# An antibody Fv against a basic surface of type III pantothenate kinase

The binder covers a lysine-rich surface of type III pantothenate kinase from *Candidatus* Pelagibacter sp. TMED128, formed mostly by loops and adjoining stretches of helix. All structures and binding outcomes described here come from prediction, and none has been measured.

Target: MKDLKIKKLIKIKIKNFKNLGSDRIVNAIGSNKYKNCLIIDFGTATTFDIIKNRKYEGGVIAPGINLSILNLNKFTALLPLLKLKANQKSYGKNTTEALNAGFLWGYEGLVNNIINKIILKSKTGYKIILTGGYAKLFKKFIKRKTEVDQDVTIKGTAKVFKELLL

Starting Fv: VH: EVQLVQSGAEVKKPGASVKVSCEASGYTFTDDYINWVRQATGQGPEWMGWMDPSDGTTGYAQKFQGRVTLTGDTSISTAYMELSSLRSEDTAVYYCARENGFDGDDIDYYIGLWGRGTLVTVSS VL: DIVMTQSPSILSASVGDRVTITCRASQTIAFFLAWYQQKPAEAPKLLIYKASSLLSGVPSRFSGSGSGTEFTLTISSLQPDDFGIYYCQQALTTEGNFGQGTKVEIK

Here is the predicted structure of the unmutated complex.
């Protein structure tokens, strides 16, 4: 029953709808005013969710920035807990700078490359929406026009909640 | 009517700075990036940077990094381009430009609205 | 950085001629290409977006084609109002690199 109500809010083109994480569906619903969009969520995982012709088309899942930072700190003797910053040094001259360069340029590359793989095979452009904890930090490093919407998850949750109560 | 109205021509000496204004009207200023593009005589247009009026975020061409500052004032729907340490090769017409509106159409990556341009002349 | 290269640099033609301008990108830009017309002392005007989509109000004698790295602007029957400089622009990235231009002048 809940799955049928969620399908009313957005059309889904993939099988096994229940295997798609609820946060990813909620973000898609929160962006349903857009005909074609790509939602990039810097959350627990780094997720990419594609809406095409108002239908959930598919997505990509990449490692989360904070989980990766925490794992390096936890499982190495010498790597500190990084507080990622937008400084633009190409490489570090100390451990903290080296970690920051790795995460900054690594995720700049990861995000832009995945966007390219999605866009270069499409016959349409996408509104690119950034959300999650690193959206504002990475906006300037993304080579396409983007919109930061930190409320997209809350908007989607409110729409699902409203539909379930009625 | 949708338009971008730029400030008037400027004459500057080498080493000075210039600040060109671009007032938007007929649309919601915060909906779209403002781009700055310059064009020297006999040359093609050269992209300088973008500014998102909704949050003040900017991106600059590497050639101008450190010399250009793009800002906006949402209370008067006006964008600004400031270029410092002027040289004679900075003599050009400077345009502000808006990508076409984002209305579920992928035309928004294409520049459909241009200001008339501001001539900046840098000479001794 | 994506380099856009136009050919020819100058094209002499008569009214009524079919005119073809070529634009090459240094790497694939898929369909993210625009064509602009610029007349003396004016800002560029967008003619074509998405390589082949004609902007509303642009005469149907203008057409665009191509994808990937090779693109063509065609004017099927050149009119007096069509003389000027034409630019291609990559629209894949926010840098939006322009070609160096093709001047279409009276033969």
């Amino acid at each position: 029953m809940k799955d049928l109500k969620i399908k009313k809010l957005i059309k889904i083109k993939i099988k096994n709808f229940k295997n798609l994480g609820s946060d990813r569906i909620v973000n898609a619903i929160g962006s349903n005013k857009y005909k074609n969009c790509l939602i990039i969520d810097f959350g627990t995982a780094t997720t990419f969710d594609i809406i095409k012709n108002r239908k959930y088309e598919g997505g990509v899942i990449a490692p989360g920035i904070n989980l990766s930072i925490l794992n390096l700190n936890k499982f190495t003797a010498l790597l500190p807990l990084l507080k990622l910053k937008a400084n633009q040094k190409s490489y570090g001259k100390n451990t903290t700078e080296a970690l920051n360069a790795g995460f900054l340029w690594g995720y700049e590359g990861l995000v832009n490359n995945i966007i390219n793989k999605i866009i270069l095979k499409s016959k349409t452009g996408y509104k690119i929406i950034l959300t999650g904890g690193y959206a504002k930090l990475f906006k300037k490093f993304i080579k396409r026009k983007t919109e930061v919407d930190q409320d997209v998850t809350i908007k989607g949750t409110a729409k699902v909640f409203k539909e379930l109560l009625l | 009517e949708v338009q971008l109205v730029q400030s008037g021509a400027e004459v500057k000496k080498p080493g000075a700075s210039v600040k060109v204004s671009c007032e938007a009207s007929g649309y919601t200023f915060t909906d779209d990036y403002i781009n700055w593009v310059r064009q020297a005589t006999g040359q093609g247009p050269e992209w300088m940077g973008w500014m998102d009026p909704s949050d003040g975020t900017t991106g600059y061409a590497q050639k101008f990094q450190g010399r250009v500052t793009l800002t906006g004032d949402t209370s008067i729907s006006t964008a600004y381009m400031e270029l410092s340490s002027l040289r004679s090769e900075d003599t050009a017409v400077y345009y502000c430009a808006r990508e076409n509106g984002f209305d579920g159409d992928d035309i928004d990556y294409y520049i459909g609205l241009w200001g008339r341009g501001t001539l900046v002349t840098v000479s001794s | 950085d994506i380099v856009m290269t136009q050919s020819p640099s100058i094209l002499s033609a008569s009214v009524g001629d079919r005119v073809t301008i070529t634009c090459r990108a240094s790497q694939t830009i898929a369909f993210f290409l625009a064509w602009y017309q610029q007349k003396p002392a004016e800002a560029p005007k967008l003619l074509i977006y998405k390589a082949s989509s004609l902007l509303s109000g642009v005469p149907s004698r203008f057409s665009g084609s191509g994808s990937g790295t090779e693109f063509t602007l065609t004017i099927s029957s050149l009119q007096p109002d069509d003389f000027g400089i034409y630019y291609c622009q990559q629209a894949l990235t926010t840098e939006g690199n322009f070609g160096q231009g093709t001047k279409v002048e009276i033969k």

Numbering is sequential along each chain rather than following an antibody scheme. Binder residues are marked HC (heavy chain) or LC (light chain), and unmarked residues belong to the target. Each mutant is built on and compared with the template, the best design up to that point.

## The heavy chain around target K139

HC D55Y replaces a CDR-H2 aspartate that forms a salt bridge with target K139. The takeaway for this swap is that predicted binding deteriorates sharply. The mutant cannot be placed reliably on the target, possibly because a bulky, neutral ring cannot balance the lysine's charge.

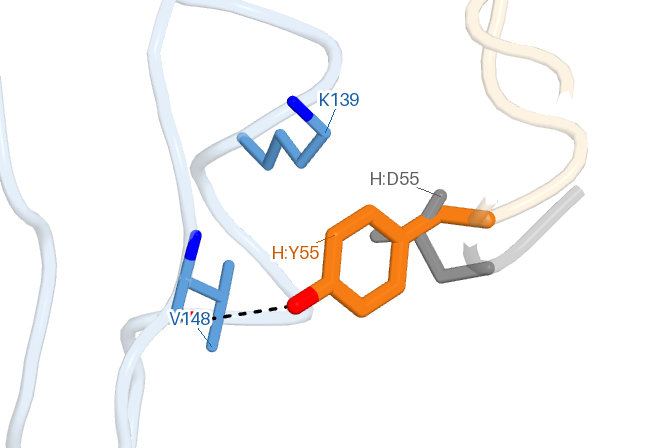
HC D55Y beside target K139 and V148, with the old side chain in gray, the new one in orange and target residues in blue. Throughout, dashed lines are the polar contacts of just the one model drawn; a bond that most other predictions lack is treated as absent in the text.

HC D52L removes a neighbouring aspartate that both lies against K139 and pairs with its charge. What the swap does is greatly reduce predicted binding. No dependable binding mode emerges. Leucine has roughly the shape of aspartate, which suggests that the carboxylate is what matters here.

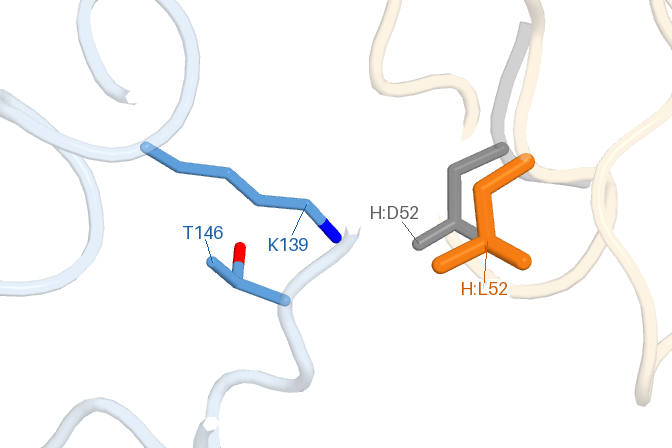
HC D52L laid onto the template's pose, with target K139 and T146.

HC T57V exchanges a hydroxyl for a methyl group on a residue resting against K139 and K140. For predicted binding it is likely a wash, and it is not kept. Valine retains those contacts and reaches K136, while HC W50 meets K139. The hydroxyl appears dispensable when the branched shape is preserved.

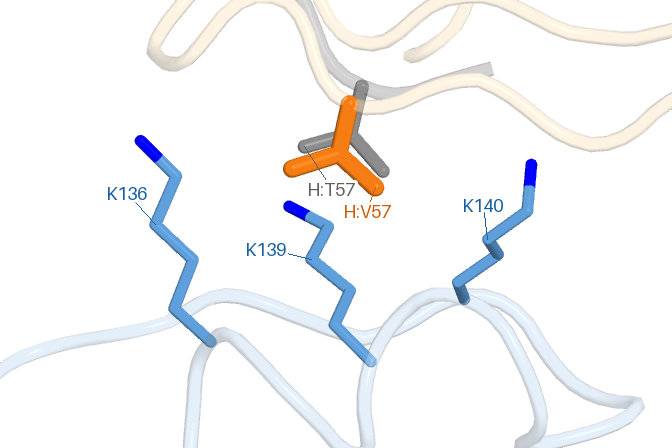
HC T57V with target K136, K139 and K140.

HC Y33P + HC D108E alters CDR-H1 and CDR-H3. The tyrosine lies against K139 and K145 and hydrogen-bonds to the T146 backbone, whereas the aspartate has no lasting target contact. The takeaway for the pair is that modelled binding deteriorates. In a shifted pose, proline only grazes N53 and R54, and glutamate meets G125. HC D55 loses its salt bridge, LC F31 leaves K123 and LC F32 leaves I119. Losing the tyrosine is a plausible cause, although this mutant cannot separate the swaps.

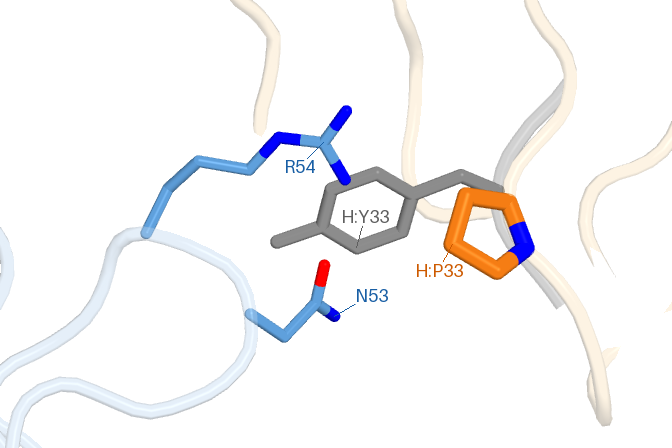
HC Y33P near target N53 and R54, with the old binder laid onto the new pose.

HC Y33A alone removes the same ring from K139, K145 and T146. Its effect is to reduce predicted binding. The Fv adopts a different pose, with alanine just brushing R54. Since alanine lacks proline's backbone constraints, the missing ring and hydroxyl are the simplest explanation for both results.

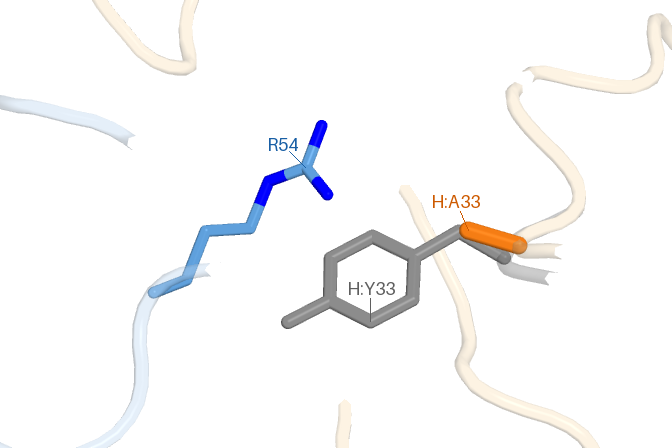
HC Y33A near target R54, with the old binder laid onto the new pose.

HC D52Y puts an aromatic side chain in place of the aspartate paired with K139. It is likely a major setback for computed binding, and no trustworthy pose is found. Leucine and tyrosine differ in size and polarity but both lack a negative charge, which supports a need for the salt bridge. The starting Fv remains the template.

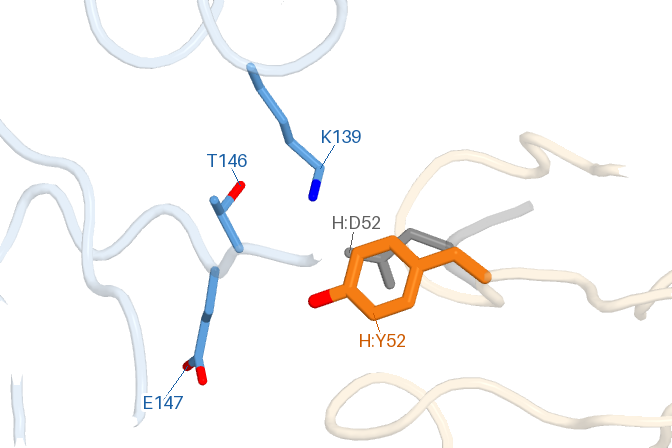
HC D52Y with target K139, T146 and E147.

## The CDR3 loops

LC L92Y changes a leucine that contacts target L120 and hydrogen-bonds through its backbone to R144. The takeaway here is that predicted binding deteriorates severely. The pose is too uncertain to assign contacts, but tyrosine may be too large to fit beside the target helix while keeping that backbone bond.

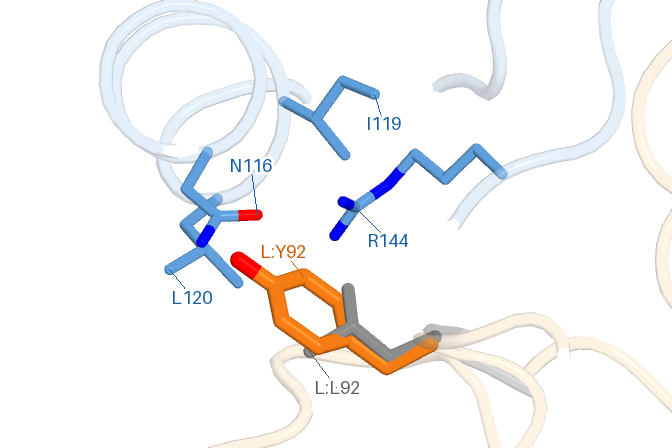
LC L92Y laid onto the template's pose, with target N116, I119, L120 and R144.

HC G104T adds a side chain at a CDR-H3 position with no persistent target contact. What it does is leave predicted binding about as it was, so glycine stays. Threonine also finds no steady partner, which probably explains the tolerance. Elsewhere, LC T28 meets L120, LC L92 meets I119, and LC F32 trades I119 for G125.

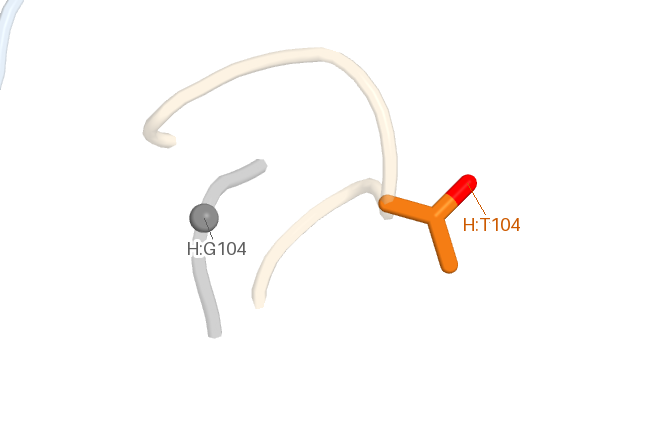
HC G104T, with the old binder laid onto the new pose and no target residue close enough to draw.

LC T94L replaces a threonine that sits against K143 and R144 and shares a backbone-to-backbone hydrogen bond with K143. The swap is likely an improvement in predicted binding, and it enters the template. Leucine preserves these interactions and extends to K145, and its larger nonpolar surface may suit the hydrocarbon stems of these basic residues. Adjustments in CDR-H3 could also contribute: the HC G104 backbone bonds to N36, and HC Y109 leaves R144 for G125 and Y126.

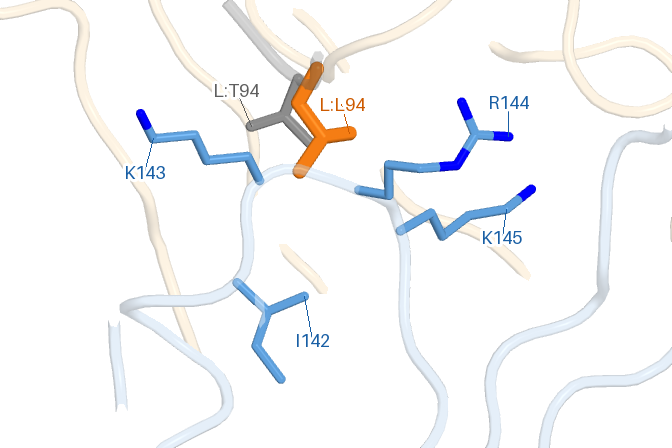
LC T94L with target I142, K143, R144 and K145.

## CDR-L1 and the target helix

LC F32R puts a charged side chain where phenylalanine leans on target I119. The takeaway for this swap is that predicted binding improves, and it joins LC T94L in the template. Arginine still touches I119 and adds hydrogen bonds to the backbone of I119, L120 and S122. Carbonyls exposed at the end of a helix suit its guanidinium group, which may outweigh the like charge of nearby R144. The pose also shifts: HC Y109 leaves G125 for R144 and K145, bonding to the latter's backbone, while hydrogen bonds from HC G104 to N36 and HC D106 to G125 are lost.

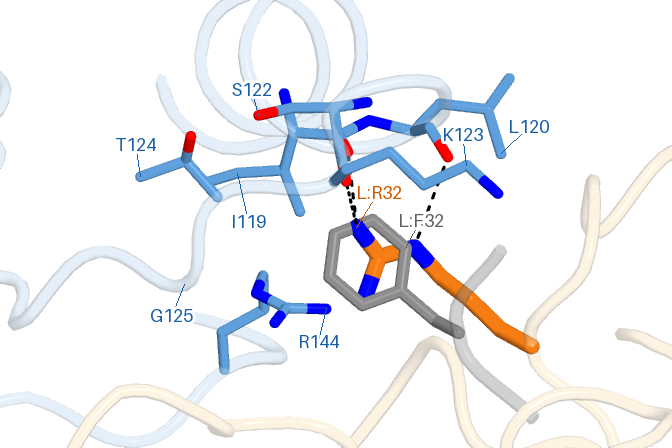
LC F32R with target I119, L120, S122 through G125, and R144.

LC I29N introduces a polar amide where isoleucine only skims L120. Its effect is to reduce modelled binding drastically. The Fv sits differently, with the asparagine backbone bonded to S90. The faint original contact does not explain so large a change; isoleucine may instead support the shape of CDR-L1 from within.

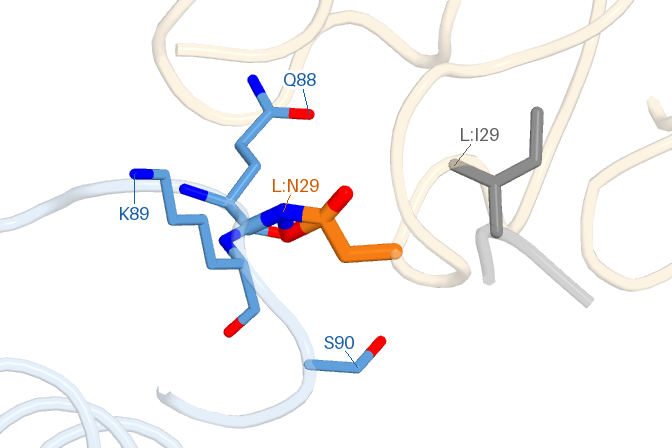
LC I29N near target Q88, K89 and S90, with the old binder laid onto the new pose.

## Heavy- and light-chain loops across the site

HC I107F enlarges a CDR-H3 residue lying against G125 and Y126. In predicted binding it is likely a wash, and the template is unchanged. Phenylalanine keeps both contacts and reaches K127, but LC R32 no longer nestles against I119. The gain and loss may offset each other.

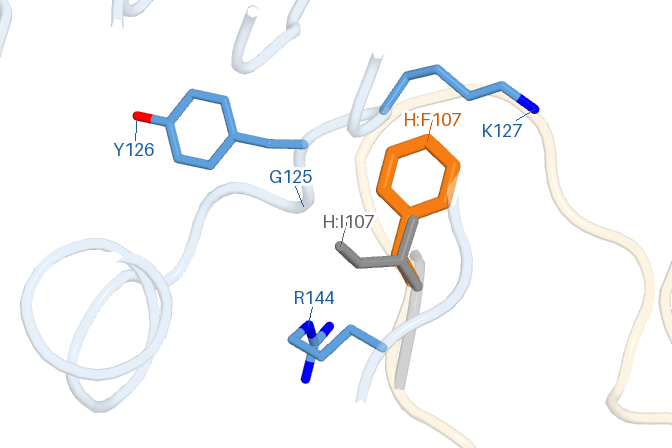
HC I107F with target G125, Y126, K127 and R144.

HC G59A + LC T93D changes a glycine that scarcely reaches K140 and a threonine that contacts K143. The takeaway for the pair is that computed binding improves, and both swaps are carried forward. Each new residue touches what its predecessor did, so the contacts leave the gain unexplained. Aspartate may be attracted to the basic surface, though no salt bridge appears, and alanine may steady the local backbone. Neither can be credited alone.

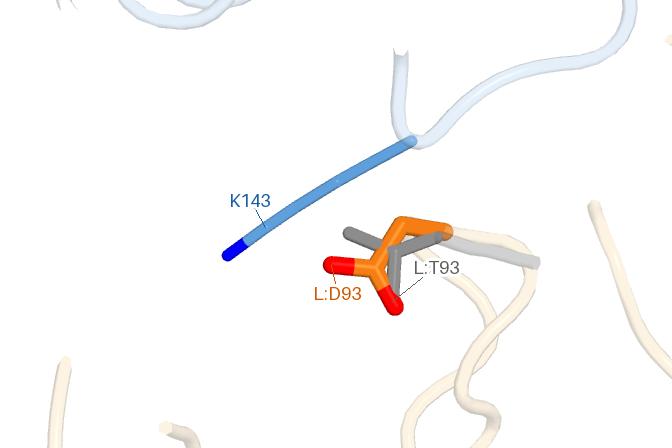
LC T93D beside target K143.

HC D32L + LC A30M replaces an aspartate salt-bridged to K145 and an alanine set against L120 and K121. What the pair does is reduce predicted binding steeply. Leucine hardly reaches K145, while methionine keeps the alanine's partners. The lost salt bridge is the more evident explanation, but crowding by methionine cannot be excluded.

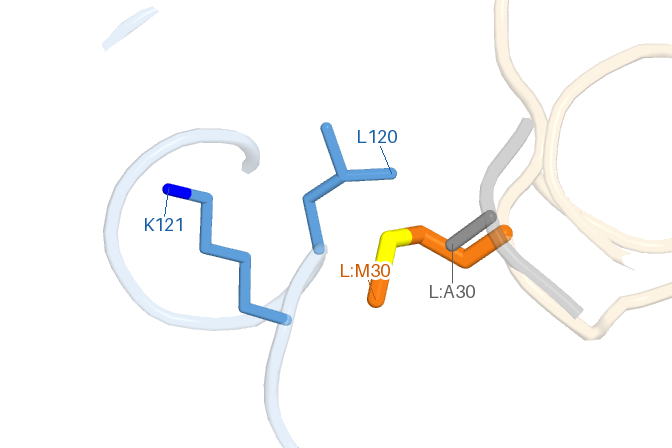
LC A30M with target L120 and K121.

LC R32Q substitutes a shorter, neutral side chain for the arginine that touches I119 and bonds to the backbone of I119, L120 and S122, close to R144. It is likely a large setback for predicted binding, so arginine stays. Glutamine holds no stable target contact. It seems to supply neither phenylalanine's nonpolar surface nor arginine's reach, and any relief of repulsion from R144 fails to compensate.

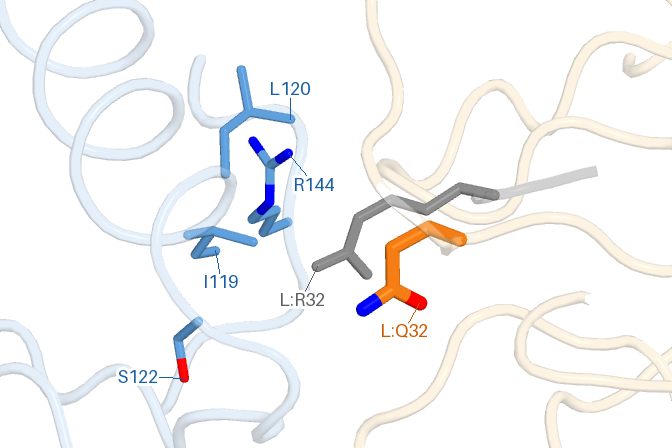
LC R32Q with target I119, L120, S122 and R144.

## The complete interface

The best design carries HC G59A + LC F32R + LC T93D + LC T94L. Its predicted binding is far better than that of the starting Fv, and its interface is modelled with confidence.

Final Fv: VH: EVQLVQSGAEVKKPGASVKVSCEASGYTFTDDYINWVRQATGQGPEWMGWMDPSDGTTAYAQKFQGRVTLTGDTSISTAYMELSSLRSEDTAVYYCARENGFDGDDIDYYIGLWGRGTLVTVSS VL: DIVMTQSPSILSASVGDRVTITCRASQTIAFRLAWYQQKPAEAPKLLIYKASSLLSGVPSRFSGSGSGTEFTLTISSLQPDDFGIYYCQQALDLEGNFGQGTKVEIK

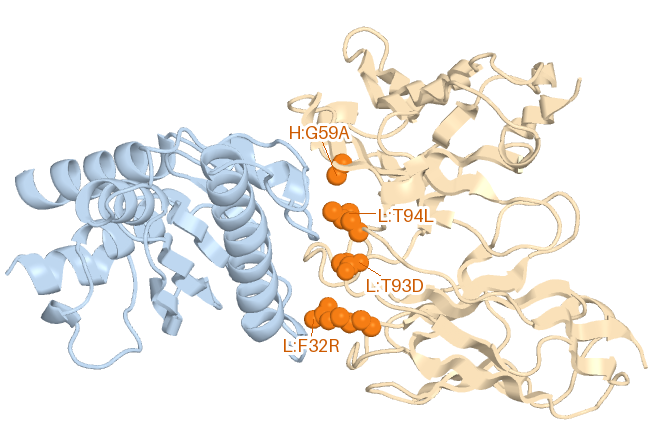
The final complex, with the target in pale blue, the binder in pale orange and side chains that differ from the start as orange spheres.

The predictions favor a binder that meets this target's lysines with both charge and nonpolar surface. Aspartates at HC 52 and HC 55 pair with K139, and those at HC 32 and HC 106 pair with K145 and K127, although only the first two are tested singly. Tyrosine at HC 33 lies against K139 and K145. In CDR-L3, leucines are preferred at LC 92 and LC 94, where the backbone bonds to R144 and K143. Arginine is favored at LC 32, apparently for its reach to the backbone at the helix end. Aspartate at LC 93 and alanine at HC 59 are supported only as a pair.

The predictions disfavor neutralizing the acids around K139, removing the ring at HC 33, placing tyrosine at LC 92, or putting the tested amides at LC 29 and LC 32. HC 57, HC 104 and HC 107 tolerate the swaps tried without benefit, so an added contact alone is no reason to expect tighter binding.